# Reshaping a minibinder against a Serratia DUF3223 protein

The binder covered a mixed surface on a DUF3223 domain-containing protein from Serratia: a helix bearing a tyrosine, a proline and glutamate in a loop between two strands, and a neighbouring strand that led into another helix.

Target sequence: MPYVINGTTYRTKADVTKQCQHILYSTAIGNPVMDDDYDFLISVFKNHDGWDDKIANGLNGITTGVAPEGTICFYLKTDAGLMDISFPHSIRCMKK

Starting 90-residue minibinder: QLPLNLFYDDDNPELTAATGMSPKERRKARRKSIRASKAYLKGKISKEELKAIMRSLRPPGAGGAPSYDADDYVEEVNTPLFKAYLAQVD

The predicted pose of the binder on its target:
Amino acid sequence: MPYVINGTTYRTKADVTKQCQHILYSTAIGNPVMDDDYDFLISVFKNHDGWDDKIANGLNGITTGVAPEGTICFYLKTDAGLMDISFPHSIRCMKK
Amino acid sequence: QLPLNLFYDDDNPELTAATGMSPKERRKARRKSIRASKAYLKGKISKEELKAIMRSLRPPGAGGAPSYDADDYVEEVNTPLFKAYLAQVD
């Protein structure tokens, strides 16, 4: 069953994952995610079961950065600072 | 044909606050994660060994919950995009 994100249809969760990875590795570390990529990621991250908690202090953008584990991940920019957010977890929370 | 992010802001105070890790600690963690990923892809360590290493890289007292599951990282390492990234961060 397809997933519709920001008006685009994705056949599988793997297709959504590939798009998240493309954004992650094409956004310079520490740079803001821009334009359609931002809107796409917001649509994915809203499915995260902790979304309300992650944005409790407002949402001002999405950046990339190095996680404590040494990987590259997305960060939500909030008034309380950067909040990490997992796209694999967010995708697992997606409903048909 | 992905542009590699060659600029790394080691001194970002927001990232220091978010992770509880100094820039030096973050550089060390990134170096270790890249080395472990390369070793796994070369067959030097198993998938289970890679997962154990990734779980151990987060220092005690680092801020926040882990941003990923170790299984998610193994899946990511096996993708063409991640392999292209590794080829460019030598």

All structures and effects on binding described here came from a prediction model, with nothing measured in a laboratory. Each variant was made from, and compared with, the best design so far, called the template. Swaps always refer to the binder.

## 1. A65L

Binder loop residue A65 only grazed target D84. With leucine in its place, computed binding stayed about level, and the template was retained. L65 brushed target K54 and D84, so in this setting the larger side chain apparently found little to rest against.

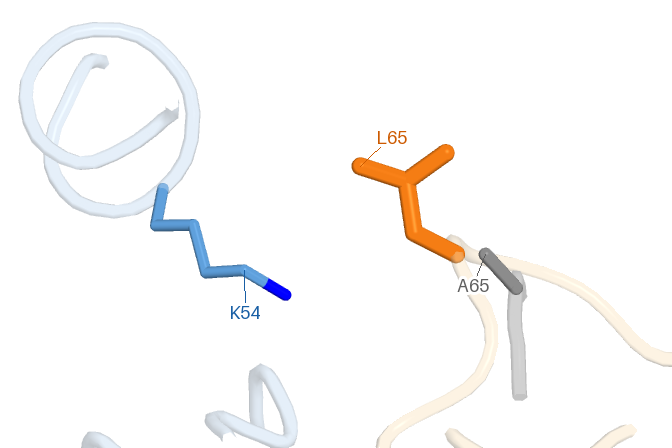
A65L beside target K54, with the old side chain in gray, the new one in orange and the target in blue. In every panel, a dashed line is a polar contact in that particular model; only those that persist from model to model count as bonds in the text.

## 2. E76D and F82Q

Binder E76 in helix 4 and F82 in helix 5 both lay against target Y25, and E76 also hydrogen-bonded to it. The predicted effect of the swaps was strongly negative, and they were dropped. The model could not place the binder reliably. Aspartate may have been too short for the hydrogen bond, or glutamine a poor substitute for an aromatic ring.

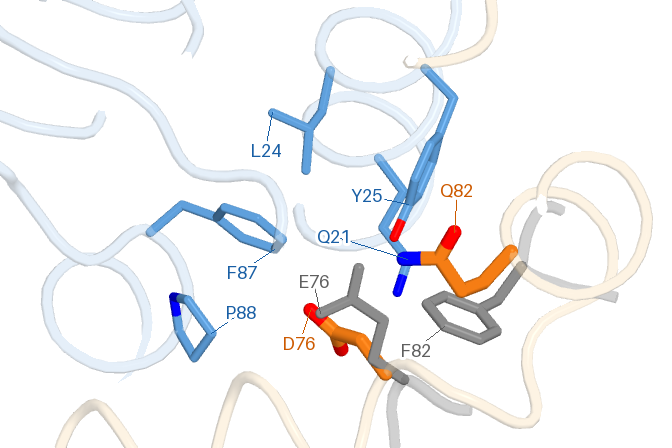
F82Q and E76D laid onto the template's pose, with target Q21, L24, Y25, F87 and P88.

## 3. L15G, A62P and L81M

In binder helix 1, L15 rested on target Y75 and L82. Loop residue A62 met target P68, and L81 in helix 5 met target Q21 and H22. Computed binding went down sharply, leaving the template as it was. No dependable arrangement emerged. Glycine removes hydrophobic bulk and tends to loosen helices, but the rigid proline or flexible methionine could also have been responsible.

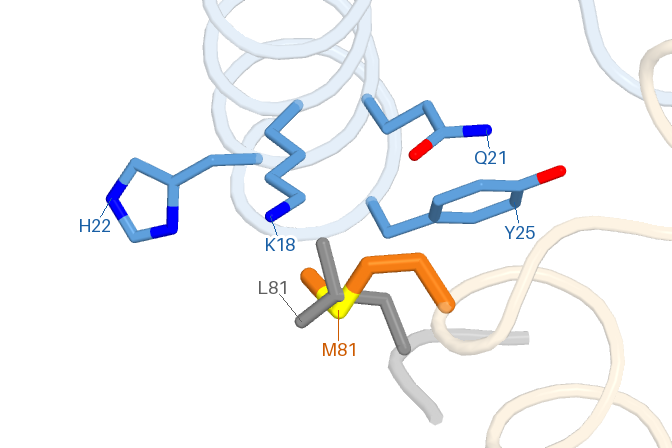
L81M with target K18, Q21, H22 and Y25.

## 4. S67E

Binder loop residue S67 made a backbone hydrogen bond to target S86. The modelled interface improved with glutamate, and this variant became the template. E67 now lay against target D84, while binder Y68 left target T71. Two neighbouring acids are not an obviously favorable pair, so these contacts did not explain the gain.

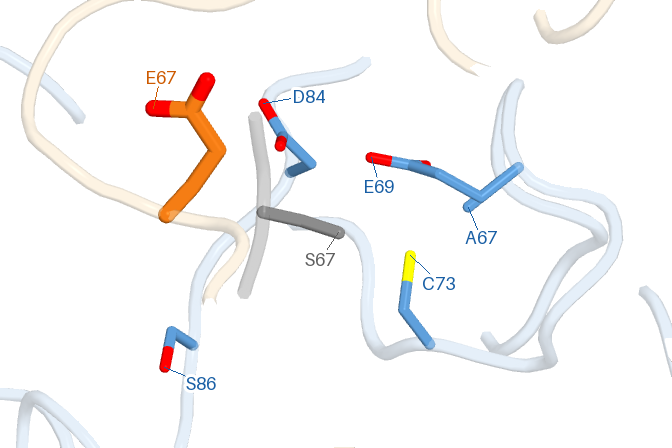
S67E with target A67, E69, C73, D84 and S86.

## 5. L4I and N5T

In the binder's opening loop, L4 skimmed target Y25 and S26, and N5 skimmed target Y25 and A28. The predicted effect was roughly neutral, and neither swap was kept. T5 settled against target Y25, A28 and I29, whereas I4 had no lasting partner. Closer contact at one position thus brought no net benefit.

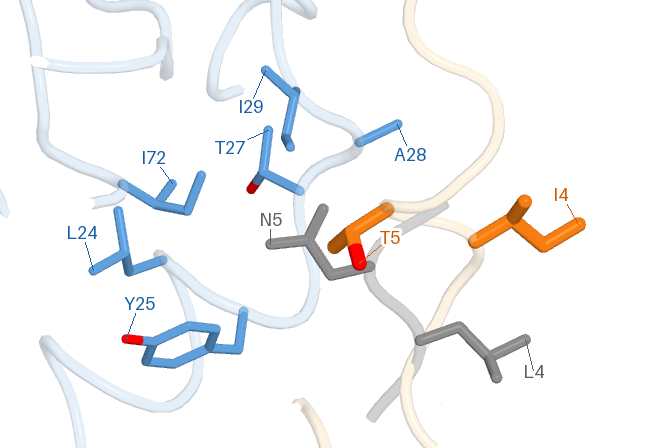
N5T and L4I with target L24, Y25, T27, A28, I29 and I72.

## 6. N5G, R58K and E67V

All three positions lay in binder loops. N5 grazed target Y25 and A28, R58 leaned on target P68 and formed a salt bridge with E69, and E67 touched target D84. Computed binding went down, so the template stood.

G5 made no steady contact, and K58 hardly reached target E69. V67 met target A67, C73 and D84 and made a backbone hydrogen bond to E69, while binder Y68 moved from target E69 to F87 and P88. Losing the salt bridge was one plausible cost, since lysine keeps arginine's charge but has less reach.

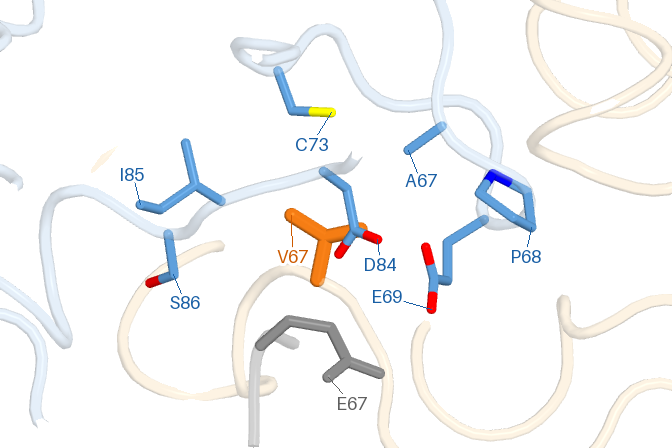
E67V with target A67, P68, E69, C73, D84, I85 and S86.

## 7. E14D, Y68E and Y73W

Binder E14 in helix 1 touched target L82, loop residue Y68 touched target E69, and Y73 in helix 4 touched target T71. The modelled interface deteriorated, and the variant was set aside. D14 and W73 kept the same partners. E68 moved to target S86 and P88, hydrogen-bonding to the serine, and binder E67 left target D84. Another acid near target E69 and D84 may have been unfavorable, although that swap was not tested alone.

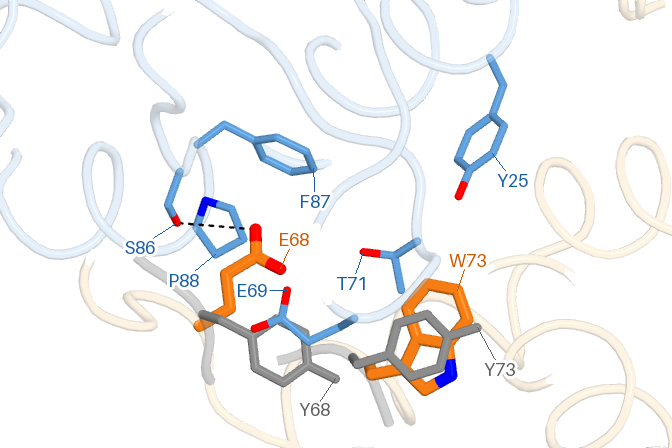
Y68E and Y73W with target Y25, E69, T71, S86, F87 and P88.

## 8. Y68F and Q88A

Binder Y68 rested on target E69, while Q88 in helix 5 had no consistent partner. The predicted effect was positive, and both swaps entered the template. F68 stayed on target E69, and A88 remained out of contact. Binder F7 picked up target A28, and E67 shifted from target D84 to H48. Removing the hydroxyl while keeping the ring may have let the loop resettle, though alanine could also have helped by favoring its helix.

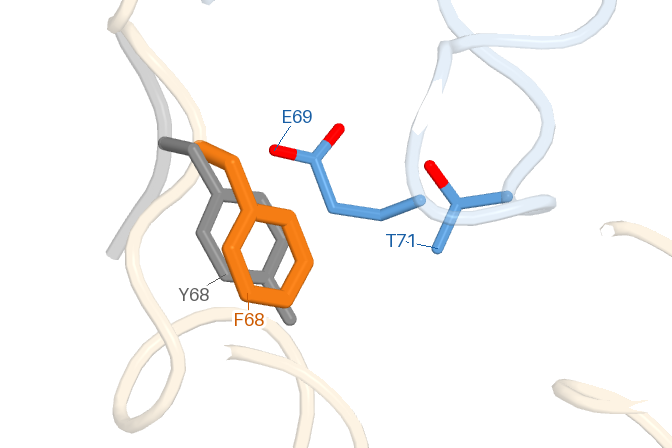
Y68F with target E69 and T71.

## 9. G63A, A65L and P66A

In the binder loop between helices 3 and 4, G63 brushed target P68, A65 met target D84 with a backbone hydrogen bond, and P66 had no steady contact. Computed binding went up, and all three swaps were carried forward.

A63 made no lasting contact, but L65 lay across target P68, Y75 and D84, and A66 took over the backbone bond to D84. Proline lacks the amide hydrogen that alanine offers, and it restricts the backbone. Since A65L alone had been neutral in the starting design, the leucine may have needed a reshaped loop to reach this partly hydrophobic patch.

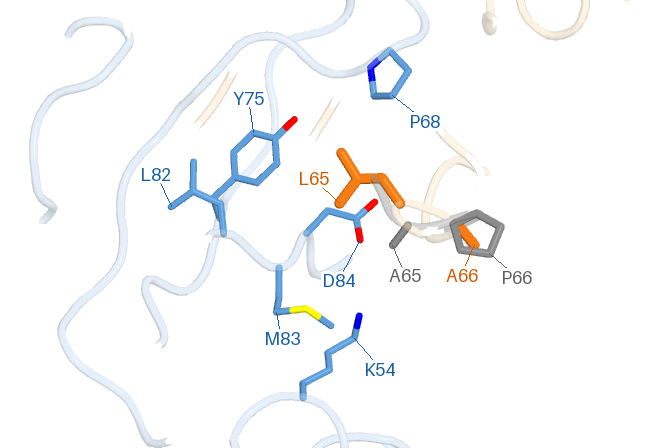
A65L and P66A with target K54, P68, Y75, L82, M83 and D84.

## 10. E14Y, M21Y and E76Q

Binder E14 by now formed a salt bridge with target K77 besides touching L82. Loop residue M21 sat on target P68, and E76 hydrogen-bonded to target Y25. The modelled interface deteriorated badly, and the swaps were discarded. Y14 offered target K77 a hydrogen bond in place of the salt bridge, Y21 stayed on target P68, and Q76 left target Y25 for F87. Losing either acid's interaction could have been costly.

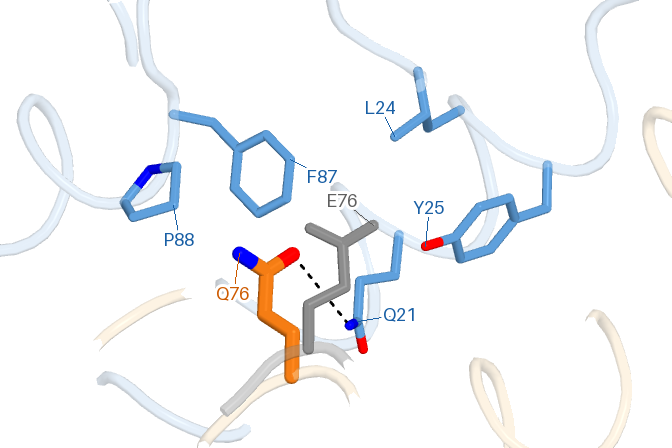
E76Q with target Q21, L24, Y25, F87 and P88.

## 11. M54R and L65K

M54 in binder helix 3 lightly touched target E69 and T71, while L65 covered target P68, Y75 and D84. This pair had a negative predicted effect and was not adopted. R54 gained a salt bridge with target E69, but K65 found no stable partner. The binder also lost its salt bridge to target K77 and hydrogen bonds to G70 and, from A66, to D84. The new charge pair apparently could not offset these losses and the missing leucine.

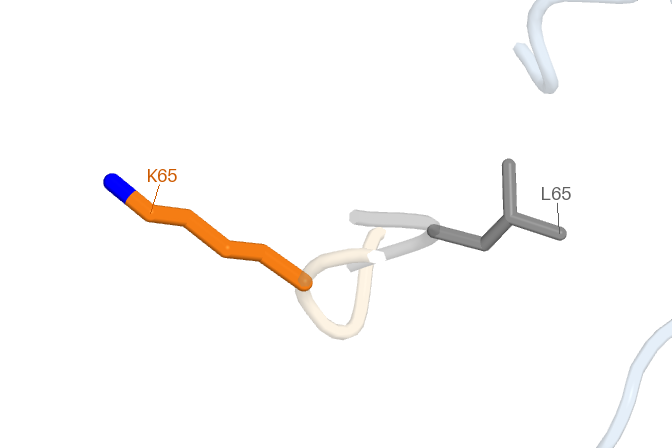
L65K, with the old binder laid onto the new pose and no target residue near enough to draw.

## 12. L57I and R58M

Binder L57, at the end of helix 3, and the adjacent R58 both pressed against target E69, with R58 supplying a salt bridge. Computed binding went down steeply, and the template was unchanged. The binder's position was too uncertain to assign contacts. Methionine cannot pair with glutamate's charge, which was a likely cause, although the branched isoleucine may also have disturbed the helix.

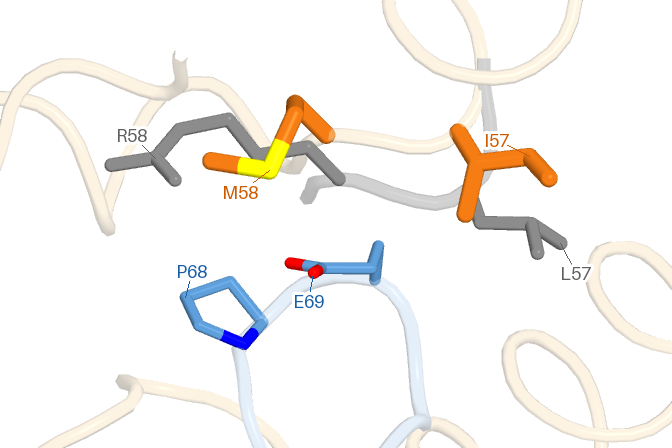
R58M and L57I with target P68 and E69.

## 13. P3I, T19L and Y73M

Binder P3 in the opening loop touched target S26, T19 in helix 1 touched target P68, and Y73 touched target T71. The predicted effect was severely negative, and none of the swaps was kept. With no trustworthy model of the complex and three separate contact sites altered, the cause remained unresolved.

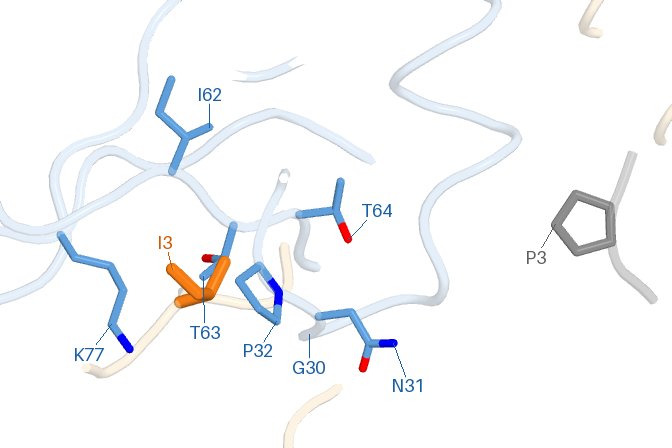
P3I laid onto the template's pose, with target G30, N31, P32, I62, T63, T64 and K77.

## 14. L65I

Binder L65 spanned target P68, Y75 and D84. With its isomer substituted, the modelled interface deteriorated, so leucine stayed. I65 reached only target D84, binder A66 lost its backbone bond to that residue, and binder E67 no longer lay against target K54. This single swap suggested that shape mattered beyond hydrophobicity: isoleucine branches closer to the backbone, which probably suited the loop less well.

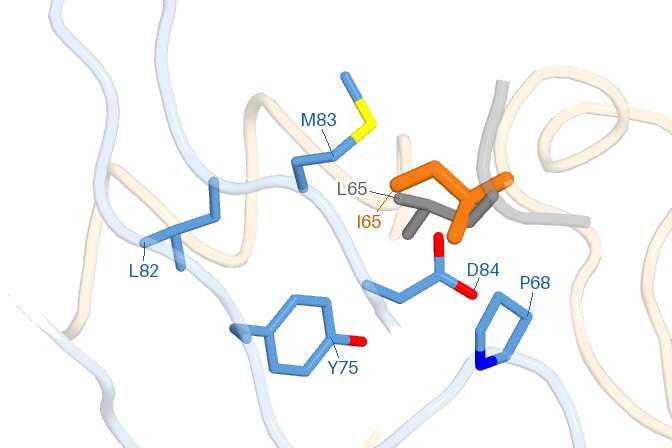
L65I with target P68, Y75, L82, M83 and D84.

## 15. M54E and E67H

Binder M54 grazed target E69 and T71. E67 nestled among target H48, K54, D84, I85 and S86, with a salt bridge to K54 and hydrogen bonds to H48, D84 and S86, the last two involving backbone atoms. Computed binding went far down, and the template was kept.

The binder shifted on the target. E54 sat near the like charge of target E69, H67 touched only target M83, and helix 1 lost contacts with target Y75, K77 and L82. Charge repulsion and the loss of the glutamate's polar network were both plausible causes.

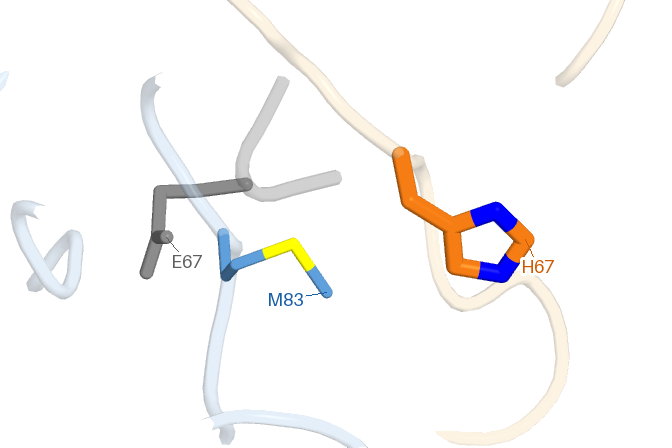
E67H with target M83, the old binder laid onto the new pose.

## 16. F68H

Binder F68 lay against target E69. Histidine's predicted effect was negative, so phenylalanine remained. H68 touched target E69 and C73 and hydrogen-bonded to D84. However, binder A62 left target P68, L65 left target Y75, and E14 lost its salt bridge with target K77. The polar ring may have gained its bond at the expense of the surrounding fit.

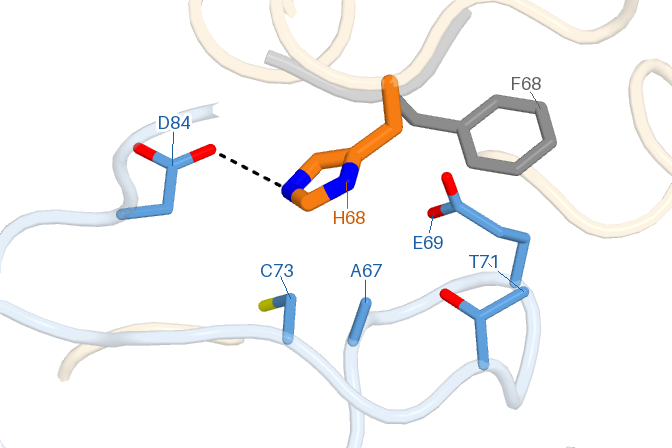
F68H with target A67, E69, T71, C73 and D84.

## What the predictions favored

Variant 9 was the best design overall, carrying G63A, A65L, P66A, S67E, Y68F and Q88A. Its computed binding was far above that of the start, and its interface was predicted with confidence.

Final sequence: QLPLNLFYDDDNPELTAATGMSPKERRKARRKSIRASKAYLKGKISKEELKAIMRSLRPPGAAGLAEFDADDYVEEVNTPLFKAYLAAVD

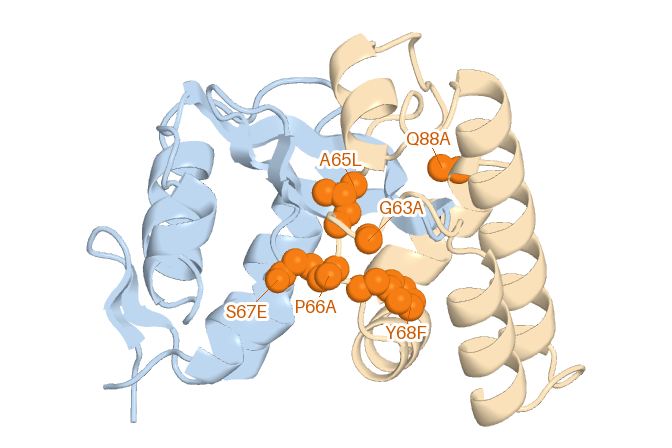
The final complex, with the target in pale blue, the binder in pale orange and side chains that differ from the start as orange spheres.

The clearest preferences, supported by single swaps, lay in the binder loop before helix 4. The predictions favored glutamate at 67, which ended up facing target H48 and K54. In the remodelled loop, they favored leucine at 65 over target P68 and Y75, and a nonpolar aromatic ring at 68 against target E69. Alanine at 66 supplied a backbone bond to target D84, though it arrived with other swaps.

Grouped swaps gave more tentative support for keeping the binder's arginine at 58 opposite target E69, glutamate at 14 opposite target K77, and leucine at 15 on target Y75 and L82. The same held for glutamate at 76 and phenylalanine at 82 around target Y25.

The models argued against lysine or isoleucine at binder position 65 and histidine at 68. Less certainly, they disfavored acids at 54 or 68 near target E69, and shortening or neutralizing the binder's charged anchors at 14, 58, 67 and 76.